Editing a nanobody against acetylglutamate kinase

The target is acetylglutamate kinase from Flavobacteriales: MKSELTIIKIGGKIISDSELLEKYLKKINQTNGNVIIVHGGGNIANDYFKKNNIPVKMINGRRITDKIAIEKLVMLYSGKINKNIISKLNKSEKKYIGLSGVDSKVILSKKREIKEVDYGFVGDITSINGIFLKLLIDNNIYPVICPITADKNGLLLNTNADTIATKVAIEMSKYYNLRLLYCFDKSGVLENNKVIKRINYHDYLNLLKNKTIKDGMIPKIENAFDSIKNGVKKVYIGDINIFENPNNSTEICLS

The starting binder is a nanobody: QVQLVESGGGLVQAGGSLRLSCAASRRIDDFRIMAWFRQAPGKEREFVAKIRLIVGYPTYGDSVKGRFTISRDKGKNTVYLQMDSLKPEDTAVYYCAAGLDAFDTDGAGGFDYWGQGTQVTVSS

Modelled complex:
Amino acid sequence: MKSELTIIKIGGKIISDSELLEKYLKKINQTNGNVIIVHGGGNIANDYFKKNNIPVKMINGRRITDKIAIEKLVMLYSGKINKNIISKLNKSEKKYIGLSGVDSKVILSKKREIKEVDYGFVGDITSINGIFLKLLIDNNIYPVICPITADKNGLLLNTNADTIATKVAIEMSKYYNLRLLYCFDKSGVLENNKVIKRINYHDYLNLLKNKTIKDGMIPKIENAFDSIKNGVKKVYIGDINIFENPNNSTEICLS
Amino acid sequence: QVQLVESGGGLVQAGGSLRLSCAASRRIDDFRIMAWFRQAPGKEREFVAKIRLIVGYPTYGDSVKGRFTISRDKGKNTVYLQMDSLKPEDTAVYYCAAGLDAFDTDGAGGFDYWGQGTQVTVSS
């Protein structure tokens, strides 16, 4: 029987709020079992770029990441944000390790081809080294993964954190009973200020038609469906209360 | 490398129909959205239709709504554009596009892969 593993994606608004982040990390430390944490950090990057007069360009929800930008994002994501999370987690007996995709080639990507828009150093994931992650987890060392990856030659690439969480969950479902938690600032997917408890394909179609789901929630829910289709047992979307009772959040399911 | 290959273009009389196909070189399950755009001589590339691949949900540009239908066949890794009640104004090169991300966009910049295009000519 496979052991359980929980993958927790911490949203950018949580990362940007130091007090809220600390509450989340405390809850994660109090949760029994194996964990992988994936984080974003685009708000912190935007603030840094603004303060340093570096242009921030977003096209179709994607950050244009030129040579200067990727160098700064590596510092912010893999250094400042990732190590701050590790520092706060070290208040428990659990052992954590901060990783990017480049570390031991754990997440390989390919630079996005230039077509209509040159997104620069943005990576699309090609593989996950699940055996390496399994090695860490089996030795009670829990990864904290930032949204930097690399190609096979070591070219550093900015990669979507929700996609990283999804792809890692799919890969690790080969070895563990996987639960994936998308954590953000709201109690779940809301309709008329009430949490929708379950969303299947049919529900999702209706929510698209009536525009209840839009913007960044679309890719999040579609990534959730992809993960369940490919072996993840449970996917939840919610706020900090997800750790007390995931049934108070939104579950994504096939039927 | 991802390739999108359009087919089904040609010459047709006004009021007629054509069906365009876009075959992907890999599973369309790898994409979140696929779309058709078109470009007439001397004009900007125009959004025609898109389909959200997870649920098969279509969206249409205003100029083609009610006349065109986009659909998918996962088994053949193919997306179709059924074009009915064709008008001379529909004459253009039609391009297939695919996106890895699910952001809701009608803009060409939201798509990661493009086909070479197929010519549709509607005579009056």
């Amino acid at each position: 029987m496979k052991s359980e593993l929980t993958i927790i994606k911490i949203g950018g608004k949580i990362i940007s709020d130091s007090e809220l982040l600390e509450k989340y990390l405390k809850k994660i430390n109090q949760t029994n079992g194996n964990v992988i944490i994936v984080h974003g950090g685009g708000n912190i990057a935007n603030d840094y770029f603004k303060k340093n007069n570096i242009p921030v360009k977003m096209i179709n929800g994607r950050r244009i990441t030129d040579k200067i930008a990727i160098e700064k994002l590596v510092m912010l994501y893999s250094g400042k944000i990732n190590k701050n999370i590790i520092s706060k987690l070290n208040k428990s007996e659990k052992k954590y390790i901060g990783l990017s995709g480049v570390d031991s080639k754990v997440i390989l990507s390919k630079k996005r081809e230039i077509k209509e828009v040159d997104y620069g150093f943005v990576g699309d994931i090609t593989s996950i080294n699940g055996i390496f992650l399994k090695l860490l987890i089996d030795n009670n060392i829990y990864p904290v993964i930032c949204p930097i990856t690399a190609d096979k030659n070591g070219l550093l690439l900015n990669t979507n954190a929700d996609t990283i969480a999804t792809k890692v969950a799919i890969e690790m479902s080969k070895y563990y009973n996987l639960r994936l938690l998308y954590c953000f600032d709201k109690s779940g997917v809301l309709e008329n200020n009430k949490v929708i408890k379950r969303i299947n394909y049919h529900d999702y179609l209706n929510l698209l038609k009536n525009k209840t789901i839009k913007d960044g929630m679309i890719p999040k829910i579609e990534n959730a469906f992809d993960s369940i289709k490919n072996g993840v047992k449970k996917v939840y979307i919610g706020d900090i209360n997800i750790f007390e009772n995931p049934n108070n959040s939104t579950e994504i399911c096939l039927s | 490398q991802v390739q999108l290959v359009e087919s089904g273009g040609g010459l047709v009389q006004a009021g007629g129909s054509l069906r365009l196909s876009c075959a992907a070189s890999r599973r369309i399950d790898d994409f979140r959205i696929m779309a058709w755009f078109r470009q007439a001589p001397g004009k900007e590339r125009e959004f025609v239709a898109k389909i959200r691949l997870i649920v098969g949900y279509p969206t249409y540009g205003d100029s083609v709504k009610g006349r065109f239908t986009i659909s998918r066949d996962k088994g053949k890794n193919t997306v179709y554009l059924q074009m009915d009640s064709l008008k001379p104004e529909d004459t253009a090169v039609y391009y297939c596009a695919a996106g890895l991300d699910a952001f809701d966009t009608d803009g060409a910049g939201g798509f990661d892969y493009w086909g070479q295009g197929t010519q549709v000519t509607v005579s009056s």

Numbering runs sequentially along each chain, not by an antibody scheme. All structures and binding effects here are computed, not measured.

The site has a helical face, including target Y201, L205 and E222, and loops carrying target N60, R62 and R112. The binder's CDR1 and CDR2 meet the helices, while CDR3 spans helices and loops. Edits are made to the baseline, the best design so far.

Problem: What is the predicted binding consequence of R32P/F103S/G109Y/G110Y?

Solution: Greatly reduced binding. The model cannot place the binder reliably, so new contacts are unknown. The edits remove CDR1's salt bridge to target D226 and shrink the CDR3 ring lying against target G61 and P219. Two tyrosines replacing glycines may also crowd the target's N60 loop.

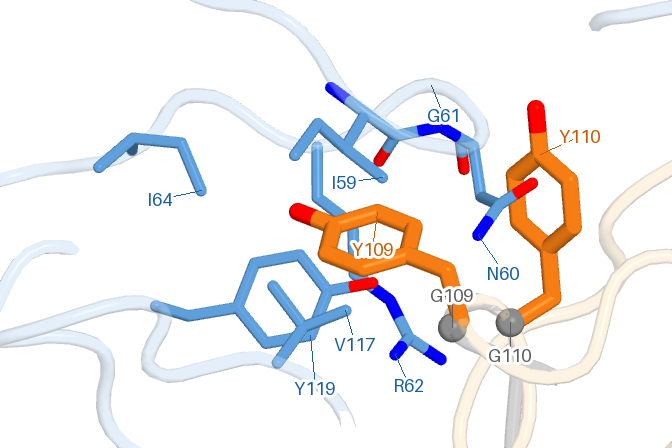
G109Y/G110Y overlaid on the earlier pose near target N60 and Y119, with old side chains gray, new ones orange and target residues blue. Here and below, any dashes link polar atoms that lie close in one sampled model; the description keeps to bonds found in a majority of the models.

Problem: Is R52E/I54L expected to strengthen engagement?

Solution: No, it is far weaker, with no dependable pose. In CDR2, R52 pairs with target E222, so a glutamate probably swaps attraction for repulsion. Reshaping I54, which rests on target Y201, E222 and F225, may contribute.

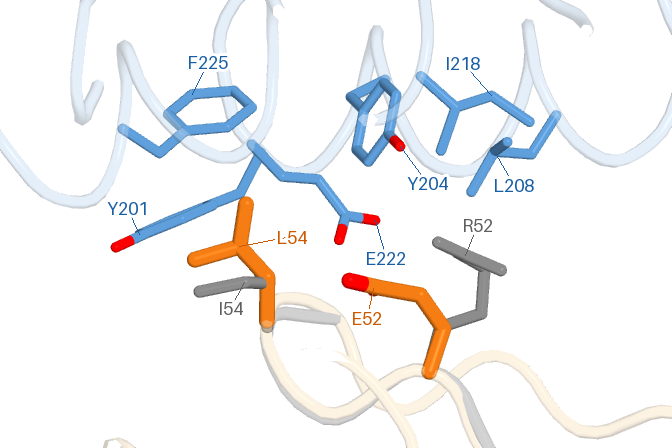
R52E/I54L overlaid on the earlier pose near target Y201, E222 and F225.

Problem: Does D101E/F103H/A108P/G110W make a better or worse predicted binder?

Solution: Neither; it stays comparable. In CDR3, position 101 loses salt bridges to target R62 and R112, H103 and W110 only graze the target, and P108 leaves target E116. Rearranged CDR2 contacts may compensate. The baseline stands.

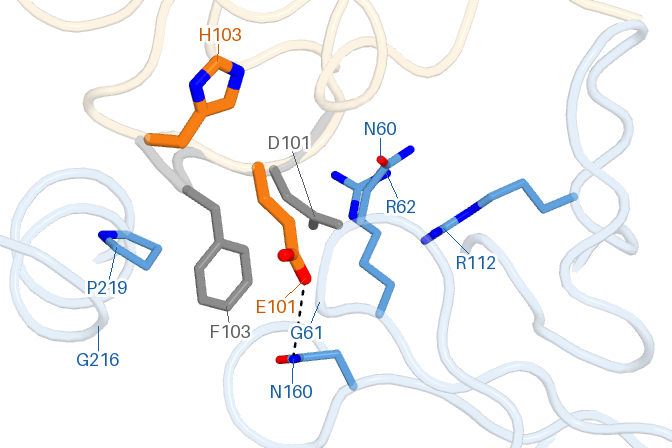
D101E/F103H near target R62, R112 and P219.

Problem: How does D101E/T105S affect modelled binding?

Solution: It is essentially unaltered. The longer E101 keeps the bridge to target R62 and trades target R112 for a hydrogen bond to target N160. S105 loses threonine's hydrogen bond to target N60. The exchanges seem to balance, and neither edit is kept.

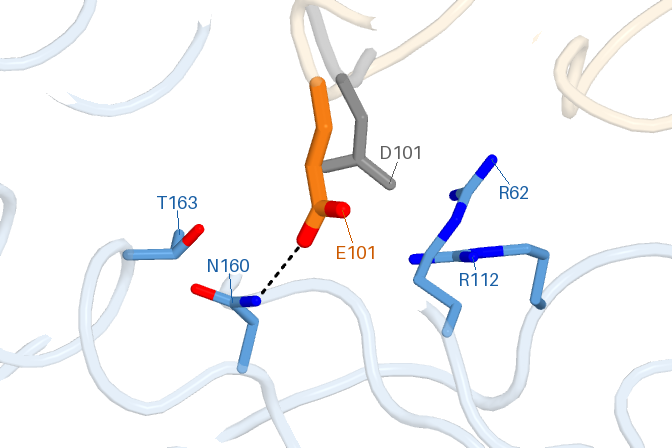
D101E among target R62, R112 and N160.

Problem: Should I54N/V55M/T105L/G110L give a stronger predicted hold?

Solution: No, a much weaker one, and placement becomes uncertain. N54 brings a polar amide to the target's Y201 and F225 rings, M55 lengthens the side chain against target Y204 and L205, and leucine cannot make T105's side-chain hydrogen bond. Any of these could matter.

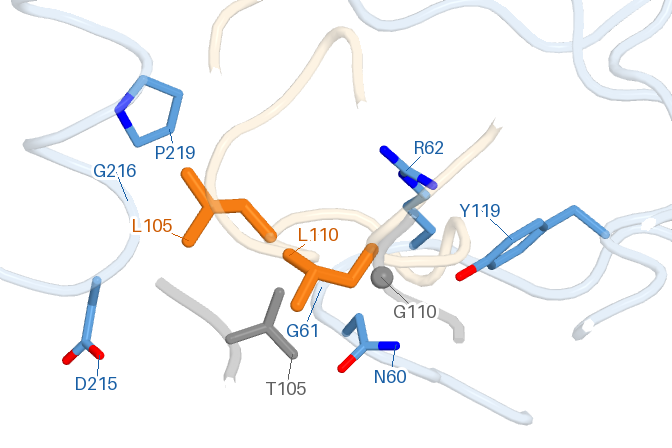
T105L/G110L overlaid on the earlier pose near target N60 and R62.

Problem: Is A102L/D112T better or worse in the model?

Solution: Far worse, without a credible pose. The binder's small A102 sits against target P219 and E222, where leucine may not fit. Neutral threonine also cannot replace the salt bridge from binder D112 to target R112.

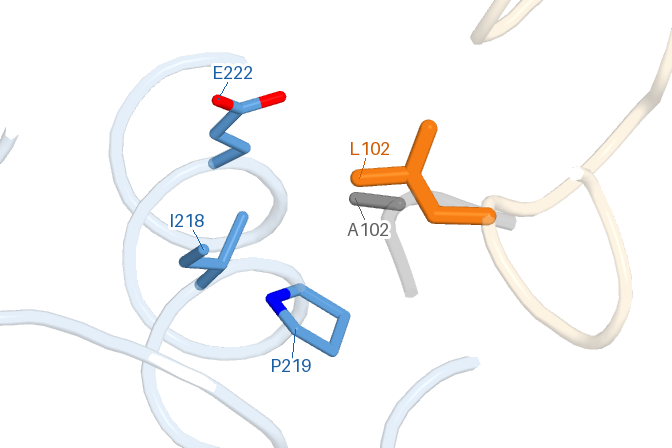
A102L beside target I218, P219 and E222.

Problem: What does R32M/F103H do to computed binding?

Solution: It enhances it, and both edits enter the baseline. M32 lies against target E222, giving up arginine's bonds to target N223 and D226, while H103 only brushes target P219. Binder V55 gains target Y201, but D112 loses its salt bridge. These contacts do not readily explain the gain.

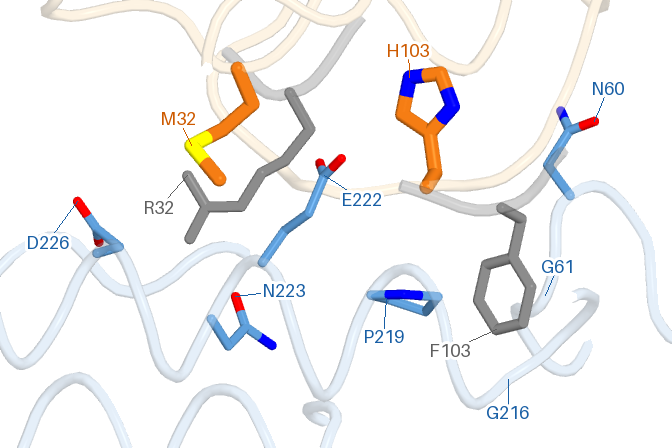
R32M/F103H near target P219, E222 and D226.

Problem: Will T105S/A108P tighten the predicted interaction?

Solution: No, it is about as strong. Serine retains the hydroxyl that bonds to target N60, and proline touches target E116 as alanine does. Both are tolerated here, but the baseline stays.

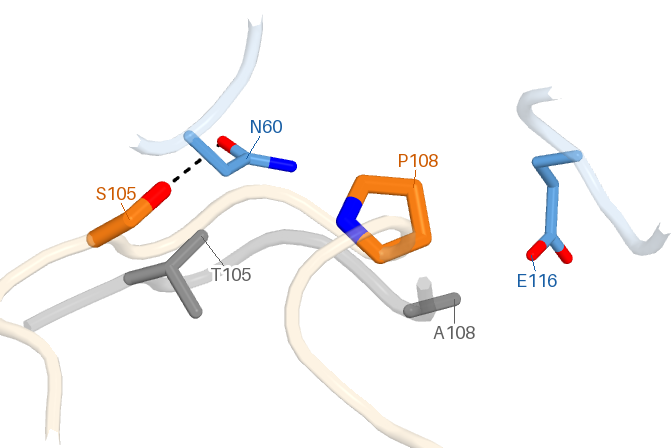
T105S/A108P beside target N60 and E116.

Problem: Which way does D101E/G110F move predicted binding?

Solution: Toward a better binder, the new baseline. F110 lays a ring against target G61 and R62, where glycine offers no side chain. E101 exchanges its salt bridges for a hydrogen bond to target T163, and binder D112 regains target R112. The added packing is a plausible cause, though neither edit is tested alone.

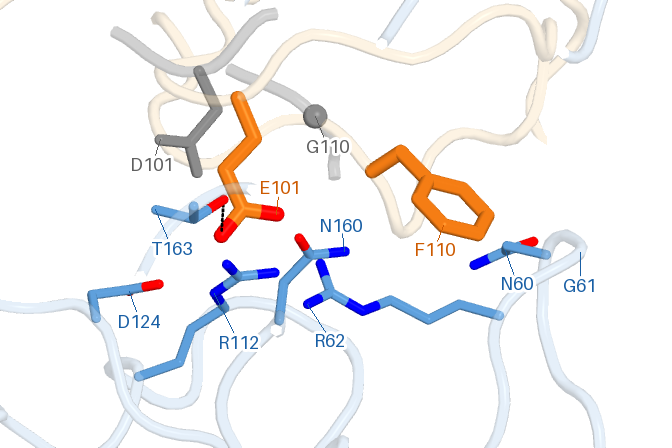
D101E/G110F near target G61, R62 and T163.

Problem: What is the expected effect of D104W/G109Q on binding?

Solution: A large reduction. In CDR3, D104 nestles against target D215, I218 and P219 and bonds to the backbone of target G216; tryptophan makes no lasting contact. Q109 reaches target I59 and V117 but loses glycine's backbone bond to target R62. The new packing apparently cannot offset these losses.

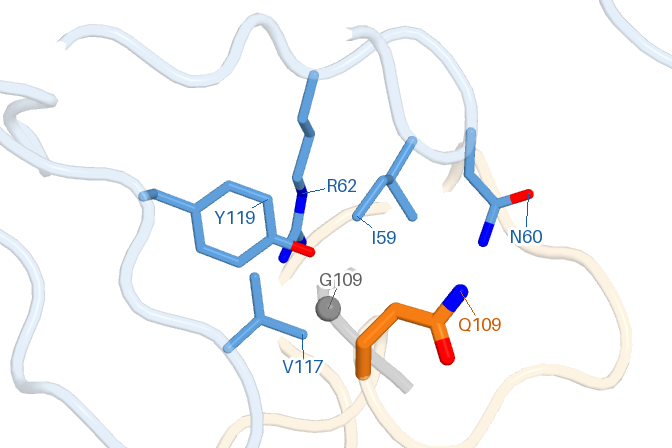
G109Q near target I59, R62 and V117.

Problem: Does V55I/Y57D/A102R/D104R engage the modelled target more strongly?

Solution: No, far less strongly. R102 gains a salt bridge to target D226, but the pose shifts. D57 abandons tyrosine's contacts with target L205, L208 and K209, and I55 slides toward them. R104 leaves target I218 and P219, and binder R52 loses its bridge to target E222. Disruption of the CDR2 patch probably outweighs the gain.

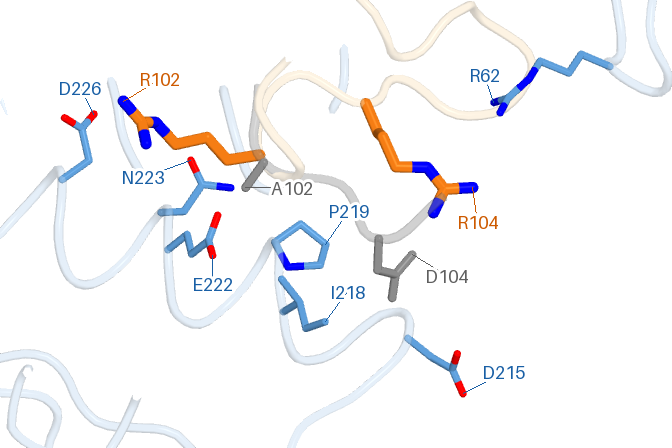
A102R/D104R near target P219, E222 and D226.

Problem: Is V55L/Y57V/A108Q/D112Y predicted to be a better or worse binder?

Solution: Much worse, with no trustworthy pose. Valine probably cannot span Y57's patch on the target helix, and Y112 removes the charge facing target R112. L55 and Q108 add bulk at existing contacts, so the cause is unresolved.

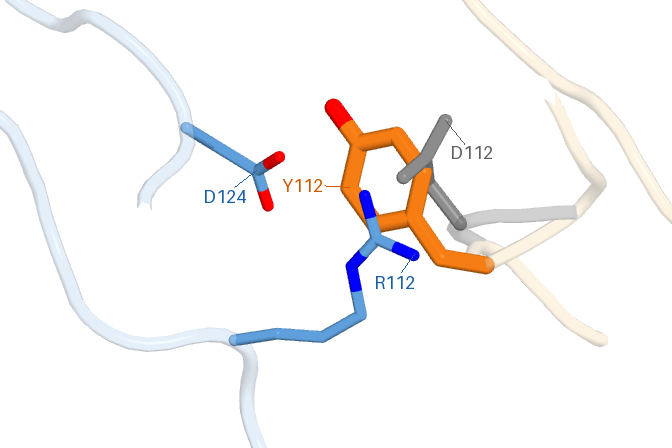
D112Y overlaid on the earlier pose near target R112 and D124.

Problem: What follows from D104M/G109W for predicted binding?

Solution: It falls sharply, and the model finds no convincing placement. Methionine lacks the carboxylate suited to bonding with the target backbone at G216. Tryptophan may constrain or crowd CDR3 where glycine lets it approach target R62.

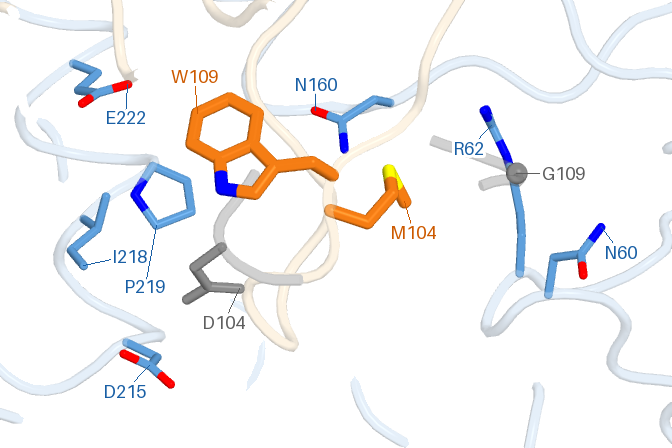
D104M/G109W overlaid on the earlier pose near target R62, I218 and P219.

Problem: Is G109L/F110A expected to bind more strongly?

Solution: No, less strongly. L109 contacts target I59, V117 and Y119, and its backbone bond moves from target R62 to Y119. A110 gives up the ring's packing on target G61 and R62. Bulk at 109 appears not to substitute for bulk at 110.

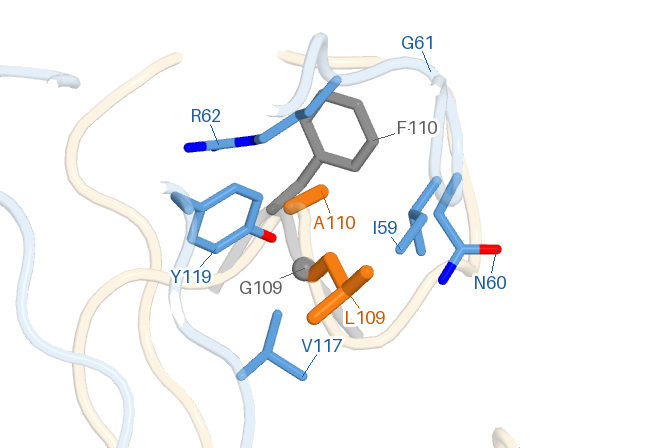
G109L/F110A near target R62, V117 and Y119.

Problem: Does G109K/D112S improve or worsen the modelled binder?

Solution: It worsens it greatly. K109 also turns to target I59, V117 and Y119, losing the bond to target R62. S112 relieves a like-charge pairing with target D124 but sacrifices the bridge to target R112. Binder I54 also loses target Y201 and E222, suggesting a disturbance beyond CDR3.

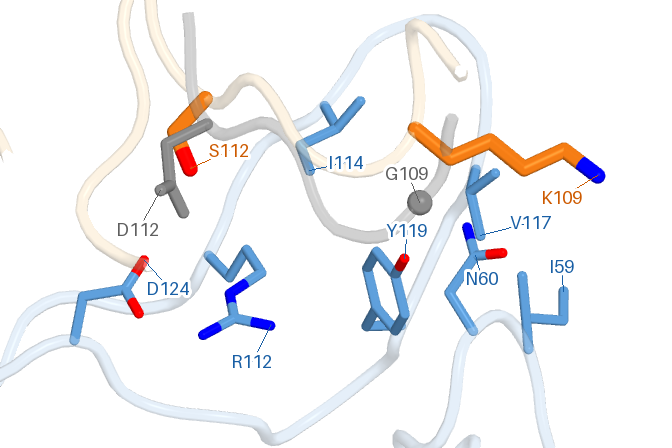
G109K/D112S near target R112, V117 and Y119.

Problem: How does computed binding respond to D104E/G107N?

Solution: It hardly changes, and the baseline remains. E104 stays against target I218 and P219, now bonding to the backbone of target I218, while N107 meets target G61. Keeping a carboxylate at 104 seems to preserve that position's role.

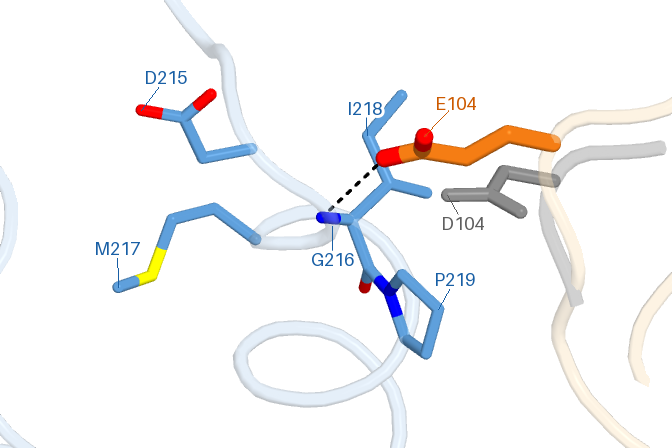
D104E beside target G216, I218 and P219.

Problem: Will L53R/G56D/G99A/G107A strengthen predicted engagement?

Solution: Yes, and all four edits are kept. In CDR2, R53 forms a salt bridge with target D226, where leucine has no steady partner. In CDR3, A107 settles against target G61. D56 and A99 make no stable target contact, though they could affect loop shape. The bridge is an appealing explanation, but it is not isolated.

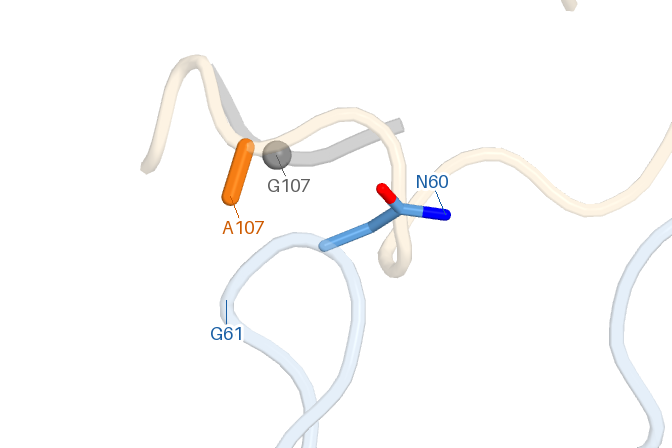
G107A beside target N60 and G61.

This design is the best overall, and is predicted with a confident interface to bind far better than the start. It carries R32M/L53R/G56D/G99A/D101E/F103H/G107A/G110F: QVQLVESGGGLVQAGGSLRLSCAASRRIDDFMIMAWFRQAPGKEREFVAKIRRIVDYPTYGDSVKGRFTISRDKGKNTVYLQMDSLKPEDTAVYYCAAALEAHDTDAAGFFDYWGQGTQVTVSS

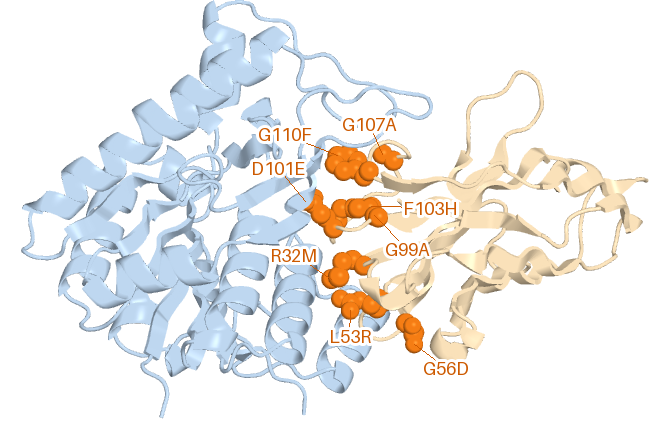
The final complex, with the target pale blue, the binder pale orange and changed side chains as orange spheres.

On the target's helices, the predictions favor hydrophobic packing bordered by positive charge. Binder I54, V55 and aromatic Y57 cover target Y201, Y204, L205, L208 and F225. Binder R52 and R53 pair with target E222 and D226, with M32 alongside.

In CDR3, they favor a small residue at 102 and an acid at 104, both against target P219. Facing the target's loops, they favor glycine at 109 for backbone bonds to target N60 and R62, phenylalanine at 110 against target R62, and aspartate at 112 bridging target R62 and R112.

The changes to avoid are reversing the charge at binder 52, shrinking 57, enlarging 102 or 109, and removing the acid at 104 or 112. Each appears only in designs with weaker predicted binding, though always alongside other edits, so its individual cost remains an inference.